Side-chain replacements in an antibody Fv against a DUF3224 protein

The target is a DUF3224 domain-containing protein from Verrucomicrobiota, possibly a single domain of it: MNIDLSNPDGQGIFAITAIQHKGQVMTAHMEGKVEGYGLVRLTHDYEHISNVGHDGRSGGTVSGTAEAILDNGGVVSTPHMGTFTRDGGKMTVYFTDYVTNGDFNFVRFEVDLISKSSNVSFWSLK

The starting Fv is: VH: QVQLQQSGADLVRPGASVKLSCTASGFIYKGLIMHWVKQRPEQGLEWIGRIQLGLLTTKYAPKFQDKATLTADTSSNTAYLQLSSLTSEDTAVYYCGRGQFRLSWGQGTTLTVSS VL: DIVMTQSQKLMSTSVGDRVSITCKASQIVGQYLAWYQQKPGQSPKPLIYLANRRHTGVPDRFTGSGSGTDFTLTINNVQSDDLADYFCLQSDDDPYTFGAGTKLELK

Structure prediction before any mutation:
């Protein structure tokens, strides 16, 4: 099974509905429509590990959960675990999920903290 | 990449029914959404509906709710559009499209309804 | 139903020009708007999705902008291969609805 990063299996967009900071952790709440999953709501915790390297970018870990309300009214959920890089108000986030319906996905978020939006792309692993 | 192959052109009589097919090949994930679209030169593009292969759920445009029936065979990754009680207004090119926010389209099937 | 209006049916241009094609929705559709290119006898080809994201293989001279109700497809440095019909599609609410299209031709 190969992943072509230029050709995701599905996509969507999230609005960031709240951001909270506690210590080194930024918590973002998001909601939006995602292809194949209907309306999705999620919480991500972004923990910076440092500004590293000489280019001034930062990064860290992401963890969280998501819940989707499908077209038929059914509900599925998943944990999220991964890493991110940040350059000012923009983040690129990679994580995997394992959905309660058995789906297994590789996921990329492109987050814009200024416009409060996040573009999602995913690739089915199973 | 997913590729879509639609059934060939068809010539049918008014009052009959027809079943058009669209087969997805390549790597297929269970949540694949297949849409059907009608195109006539003077009426433009009209969305007929969609079917999600994993759930087999369907949604129809109200205009097509009594004309079209969407089904799928998940074992062959094939979606079907059945059109009933055909009239000359059903003469068109019919496209399948895969996705939701970004449609990749099949080659189209020309349906001609002629008495 | 959400009505998608492309106010210009025909636009005349020259190679090298910048062209802006507009699409207006009768209600807010957020960013759930796509642009397609279609040439005679061919199926539509995706250009832009989610208002401003380019489909794989689409040249950088195609850009999408807007959100809510007002959307624009901009073609910079128009080339002869860009002469086609262009239409928008909203996918925010059922039924999905298309604009009537804008034909781009040479002066």
């Amino acid at each position: 099974m190969n992943i072509d990063l230029s050709n995701p299996d599905g996509q969507g967009i999230f609005a960031i509905t709240a951001i909270q900071h506690k210590g080194q952790v930024m918590t973002a709440h998001m909601e939006g429509k995602v292809e194949g999953y209907g309306l999705v709501r999620l919480t991500h915790d972004y923990e910076h590990i440092s500004n590293v390297g000489h280019d001034g970018r930062s990064g860290g870990t992401v963890s969280g959960t998501a819940e989707a309300i499908l077209d038929n009214g059914g509900v599925v959920s998943t944990p999220h675990m991964g890493t991110f890089t940040r350059d000012g108000g923009k983040m690129t986030v990679y994580f995997t999920d394992y959905v309660t319906n058995g789906d297994f996905n590789f996921v990329r978020f492109e987050v814009d903290l200024i416009s409060k939006s996040s573009n999602v792309s995913f690739w089915s692993l199973k | 990449q997913v590729q879509l192959q639609q059934s060939g052109a068809d010539l049918v009589r008014p009052g009959a029914s027809v079943k058009l097919s669209c087969t997805a090949s390549g790597f297929i994930y269970k949540g694949l959404i297949m849409h059907w679209v009608k195109q006539r030169p003077e009426q433009g593009l009209e969305w007929i509906g969609r079917i999600q292969l994993g759930l087999l759920t369907t949604k129809y445009a109200p205009k097509f709710q009594d004309k079209a029936t969407l089904t799928a065979d998940t074992s062959s990754n094939t979606a079907y559009l059945q059109l009933s009680s055909l009239t000359s207004e059903d003469t068109a090119v019919y496209y399948c499209g895969r996705g939701q926010f970004r449609l990749s389209w099949g080659q189209g099937t020309t349906l001609t309804v002629s008495s | 139903d959400i009505v998608m209006t492309q106010s210009q049916k025909l636009m005349s241009t020259s190679v090298g020009d910048r062209v802006s094609i507009t699409c207006k929705a009768s209600q807010i559709v957020g960013q759930y708007l796509a642009w397609y290119q279609q040439k005679p006898g061919q199926s539509p080809k995706p250009l832009i999705y989610l208002a401003n994201r380019r489909h794989t293989g689409v040249p950088d001279r195609f850009t999408g902008s807007g959100s809510g109700t007002d959307f624009t497809l901009t073609i910079n440095n128009v080339q002869s291969d860009d002469l086609a019909d262009y239409f928008c599609l909203q996918s925010d609410d059922d039924p999905y609805t298309f604009g009537a299209g804008t034909k781009l031709e040479l002066k």

The site centres on the target's strand residues Asp9 to Ile13 and Gly32 to Val34, with neighbouring loops carrying Glu35, Gly36 and Asp71. Binder residues are marked VH or VL and numbered sequentially along each chain; unmarked residues are the target's. Every structure and outcome here is computed, and none is measured.

1. VH Gly31 grazes Gly36, and VL Gln31 grazes Ile13. Would ordering VH Gly31 to Lys with VL Gln31 to Gly give a better predicted binder than the start? Yes, a better one, and it becomes the running best. VH Lys31 forms a salt bridge with Asp103, while VL Gly31 still only brushes Ile13. The added charge pair is a plausible cause, though neither replacement is tried alone.

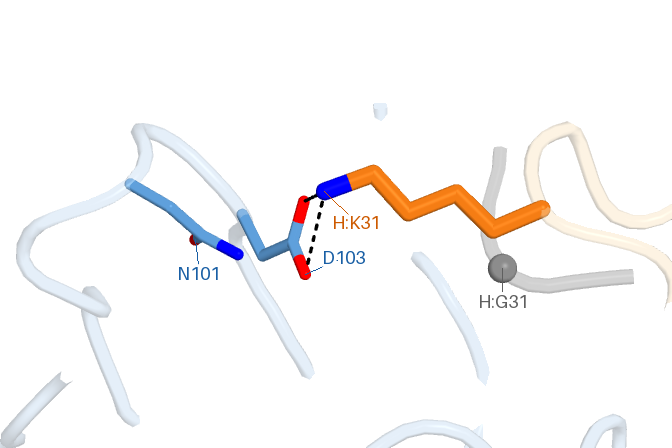
VH Gly31 to Lys beside Asn101 and Asp103, with the old side chain gray, the new one orange and target residues blue. Each close-up shows one of several predicted models, with close polar atoms joined by dashes; the text counts only contacts that most of the models share.

2. VH Phe101, in CDR-H3, lies against Gln11, Gly12 and Lys33 to Glu35. VL Arg53 touches Asn119 and pairs with Glu110, close to the like-charged Arg108. Does predicted binding go up, down or stay flat with VH Phe101 to Ser and VL Arg53 to Trp? Down, steeply. The Fv cannot be placed reliably on the target. Serine probably cannot cover the surface that the ring spans, although the bulky tryptophan may also interfere.

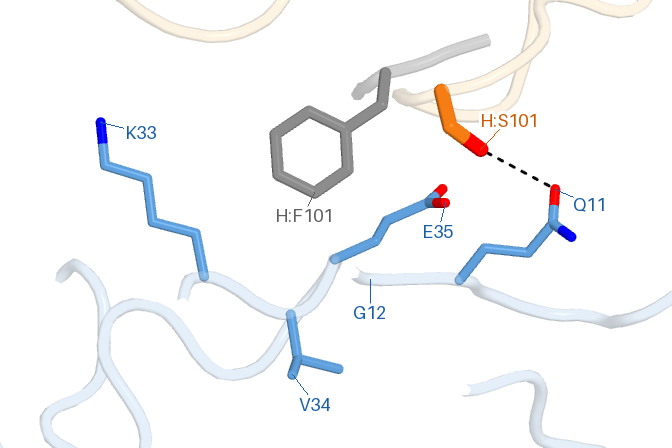
VH Phe101 to Ser, with Gln11, Gly12 and Lys33 to Glu35.

3. VH Lys30 pairs with Asp103, and VH Arg102 hydrogen-bonds to the backbone of Pro8. With VH Lys30 to Thr and VH Arg102 to Lys, would the modelled grip loosen? No, it stays about the same, and the running best stands. VH Thr30 makes no lasting contact, and VH Lys102 just reaches Gln11. Perhaps VH Lys31 supplies enough positive charge near Asp103 by itself.

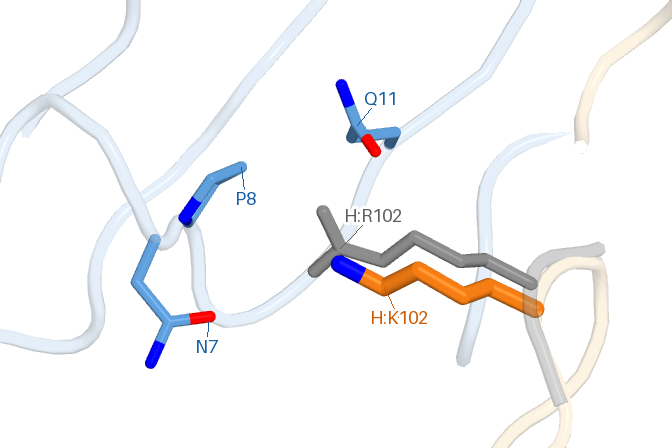
VH Arg102 to Lys, with Asn7, Pro8 and Gln11.

4. VH Gln52 skims Gly36, and VH Phe101 spans the two strands. Is VH Gln52 to Met with VH Phe101 to His predicted to improve on the running best? No, it is a long step backward, and the candidate's placement is uncertain. Histidine keeps a ring, but a smaller, more polar one that may suit this patch poorly. The methionine's share is unknown.

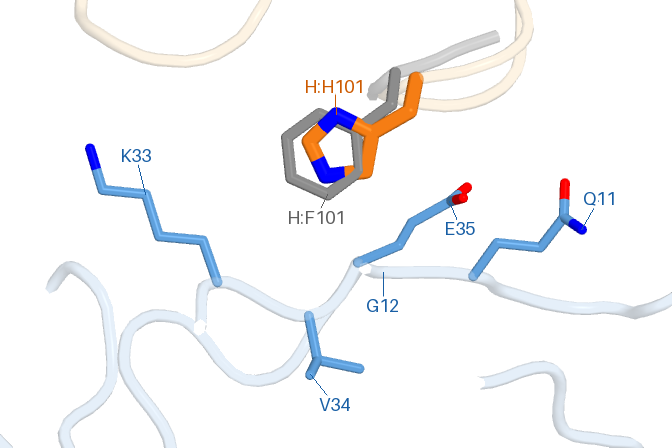
VH Phe101 to His, with Gln11, Gly12 and Lys33 to Glu35.

5. VH Phe27 lightly touches Asn2, while VH Phe101 keeps its broad footprint. Would ordering VH Phe27 to Trp with VH Phe101 to Gly give a better predicted binder? No, a worse one. VH Trp27 rests on Met1, but VH Gly101 holds nothing steadily. A new salt bridge from VL Asp93 to Lys33 apparently cannot make up for the missing ring.

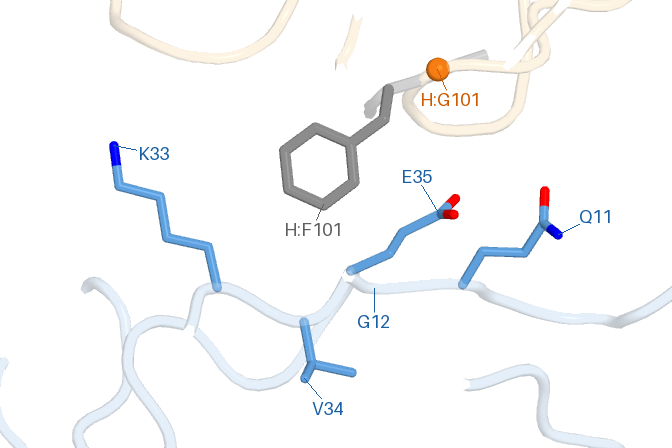
VH Phe101 to Gly, with Gln11, Gly12 and Lys33 to Glu35.

6. Framework residue VL Tyr49 leans on Gln11 and hydrogen-bonds to it, and VL Arg53 sits by Asn119, Glu110 and Arg108. Up, down or flat: how do VL Tyr49 to Ile and VL Arg53 to Ile affect predicted binding? Flat, so neither is kept. The isoleucines only graze Gln11 and Asn119, respectively. The lost polar bonds may be worth little, or relief from repulsion by Arg108 may offset them.

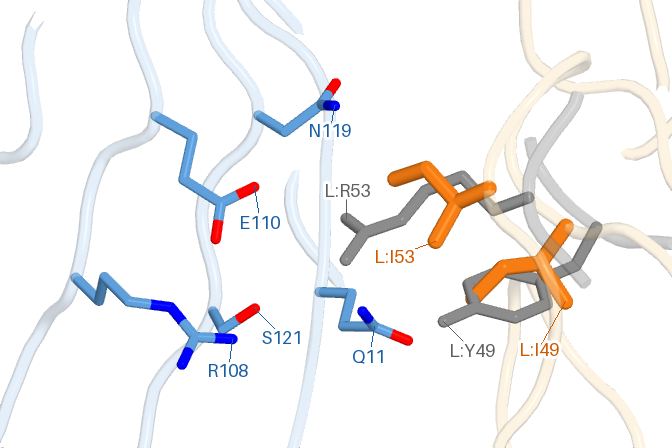
VL Tyr49 to Ile and VL Arg53 to Ile, with Gln11, Arg108, Glu110 and Asn119.

7. VH Gln100 rests against Glu35 and hydrogen-bonds to the backbone of Gly36; VL Arg53 has the same partners as before. With VH Gln100 to His and VL Arg53 to Ser, would the modelled grip loosen? Yes, greatly, and no dependable binding position emerges. Since VL Arg53 was dispensable in the previous candidate, suspicion falls on the histidine, whose rigid ring may not reproduce the flexible amide's backbone bond.

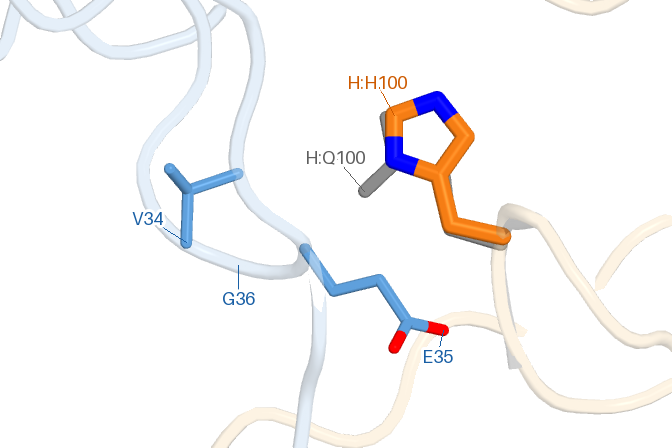
VH Gln100 to His, with Val34, Glu35 and Gly36.

8. VH Gly99 brushes Glu35, and VL Tyr49 holds Gln11. Is VH Gly99 to Lys with VL Tyr49 to Met predicted to be an improvement? No, a step backward. The lysine comes near Asp9 and Glu35 without forming a salt bridge, and the methionine finds no regular partner. VH Tyr29 also leaves Asp9, Phe122 and Ser124, suggesting that a long side chain in place of glycine disturbs the neighbouring loop.

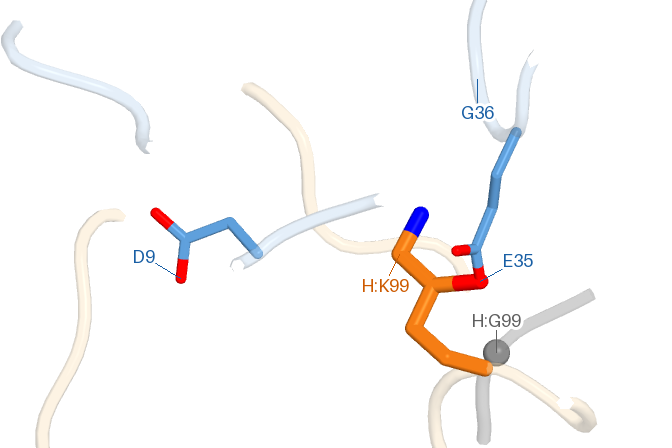
VH Gly99 to Lys, with Asp9, Glu35 and Gly36.

9. VH Phe27 grazes Asn2, and VL Leu50 lies over Gly12 and Ile13. Would ordering VH Phe27 to His with VL Leu50 to Phe give a better predicted binder? Yes, and both enter the running best. VH His27 hydrogen-bonds to Asp9, and VL Phe50 stretches from Gln11 to Ile13, while VH Phe101 gives up Gly12. Either could help: histidine offers the acid a donor, and a flat ring can lie close to a strand at a glycine.

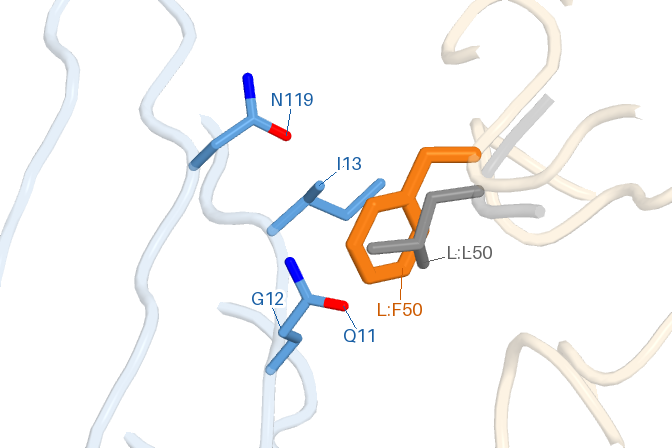
VL Leu50 to Phe, with Gln11, Gly12, Ile13 and Asn119.

10. VL Tyr49 bonds to Gln11, and VL Phe50 covers Gln11 to Ile13. Does predicted binding go up, down or stay flat with VL Tyr49 to Met and VL Phe50 to Tyr? Down. The methionine touches Gln11 without the hydrogen bond, and VL Tyr50 keeps only Ile13. The added hydroxyl may shift the ring off the strand, though the methionine could share the blame.

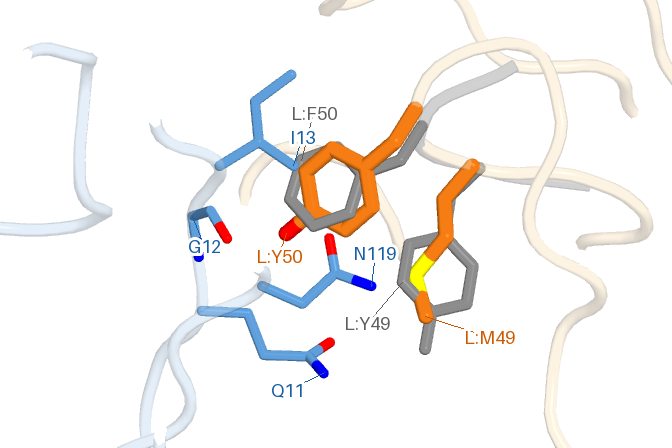
VL Phe50 to Tyr and VL Tyr49 to Met, with Gln11, Gly12, Ile13 and Asn119.

11. VH Lys31 pairs with Asp103, while VL Arg53 pairs with Glu110 and hydrogen-bonds to Asn119. With VH Lys31 to Arg and VL Arg53 to Gln, would the modelled grip loosen? No, it is about unchanged, and the running best stands. VH Arg31 preserves the salt bridge, and VL Gln53 merely skims Asn119. Either positive side chain seems to satisfy Asp103.

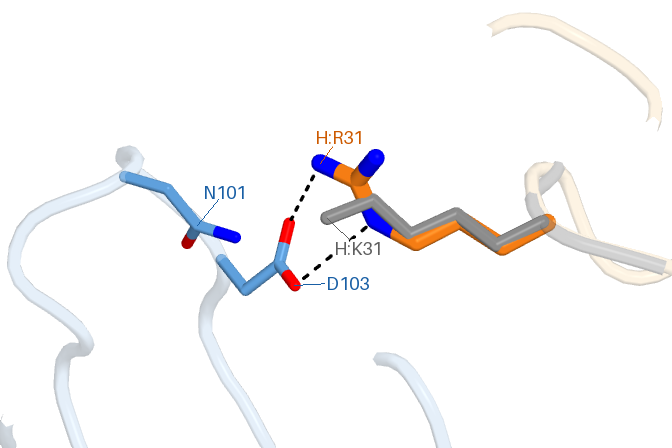
VH Lys31 to Arg, with Asn101 and Asp103.

12. VH Ile33 is in faint contact with Glu35 and Gly36, as VH Leu55 is with Leu70. Is VH Ile33 to Phe with VH Leu55 to Glu predicted to improve on the running best? Yes, and both are carried forward. VH Phe33 only brushes Asp71 and VH Glu55 has no steady partner, so their own contacts do not explain the gain. The effect may be indirect: VH Leu32 now meets Glu35, the backbone of VH Phe101 bonds to Glu35, and VH Arg102 settles against Gln11.

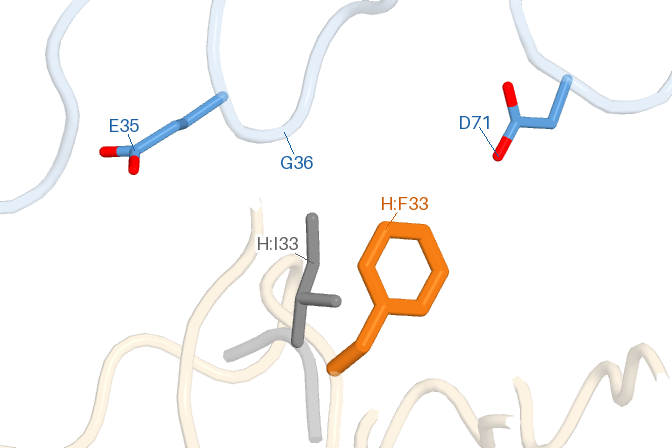
VH Ile33 to Phe, with Glu35, Gly36 and Asp71.

13. VL Tyr32 rests on Ile13 and Lys33 and hydrogen-bonds to the Lys33 backbone; VL Tyr49 holds Gln11. Would ordering VL Tyr32 to Glu with VL Tyr49 to Gly give a better predicted binder? No, a far worse one. The glutamate touches Lys33 without a salt bridge, losing Ile13 and the backbone bond, and the glycine lets go of Gln11. Removing both rings probably leaves the strands poorly covered.

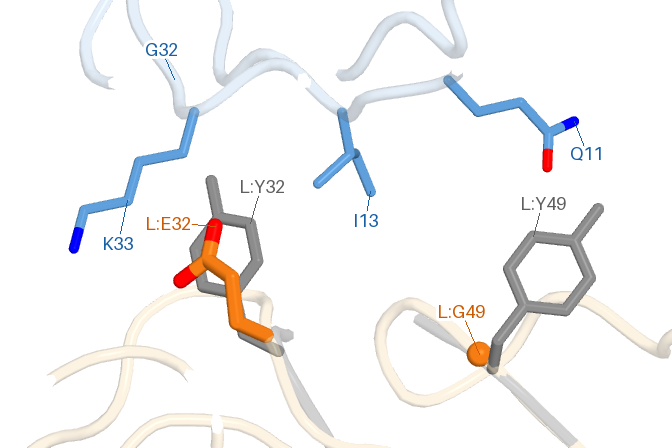
VL Tyr32 to Glu and VL Tyr49 to Gly, with Gln11, Ile13, Gly32 and Lys33.

14. VH Phe101 lies along Lys33 to Glu35, and VL Tyr32 bridges Ile13 and Lys33. Up, down or flat: how do VH Phe101 to Arg and VL Tyr32 to Leu affect predicted binding? Sharply down. The arginine keeps the Glu35 contacts but loses Val34 and brings positive charge near Lys33. The leucine touches only Lys33. Repulsion and lost aromatic cover may both contribute.

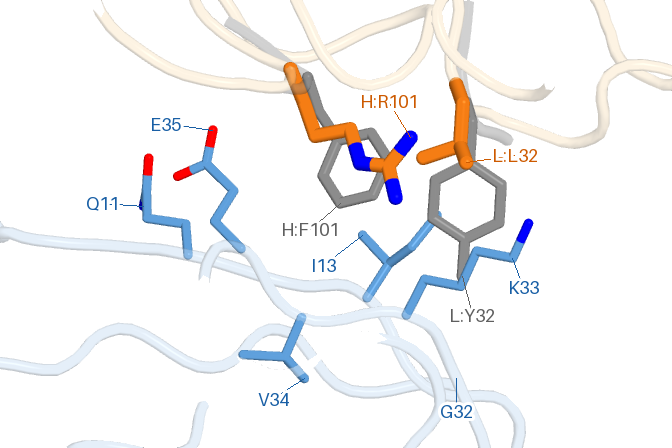
VH Phe101 to Arg and VL Tyr32 to Leu, with Gln11, Ile13 and Gly32 to Glu35.

The best design overall is candidate 12, predicted to bind far better than the start, with a confidently modelled interface. It carries VH His27, Lys31, Phe33 and Glu55, and VL Gly31 and Phe50: VH: QVQLQQSGADLVRPGASVKLSCTASGHIYKKLFMHWVKQRPEQGLEWIGRIQLGELTTKYAPKFQDKATLTADTSSNTAYLQLSSLTSEDTAVYYCGRGQFRLSWGQGTTLTVSS VL: DIVMTQSQKLMSTSVGDRVSITCKASQIVGGYLAWYQQKPGQSPKPLIYFANRRHTGVPDRFTGSGSGTDFTLTINNVQSDDLADYFCLQSDDDPYTFGAGTKLELK

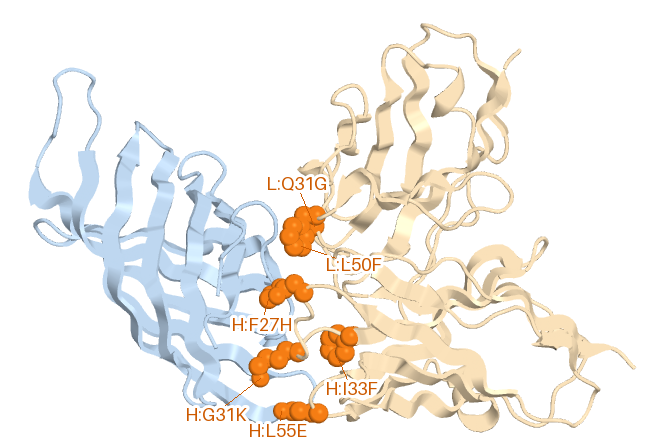
The final complex, with the target pale blue, the binder pale orange and side chains that differ from the start as orange spheres.

The predictions favor aromatic cover over the two strands: VH Phe101 along Lys33 to Glu35, VL Tyr32 across Ile13 and Lys33, and VL Phe50 over Gln11 to Ile13. Around these, they favor VH Gln100 bonding to the Gly36 backbone, Lys or Arg at VH 31 facing Asp103, and a donor such as VH His27 for Asp9. Salt bridges from VH Arg50 to Asp71 and VL Asp92 to Lys33 are present but untested. VL 53 appears more forgiving, and VL Tyr49 can give way to isoleucine in one pairing.

Because the replacements come in pairs, single-position lessons remain inferences. With that limit, the predictions favor avoiding small, polar or positive side chains at VH 101, loss of the ring at VL 32, histidine at VH 100, lysine at VH 99 and tyrosine at VL 50.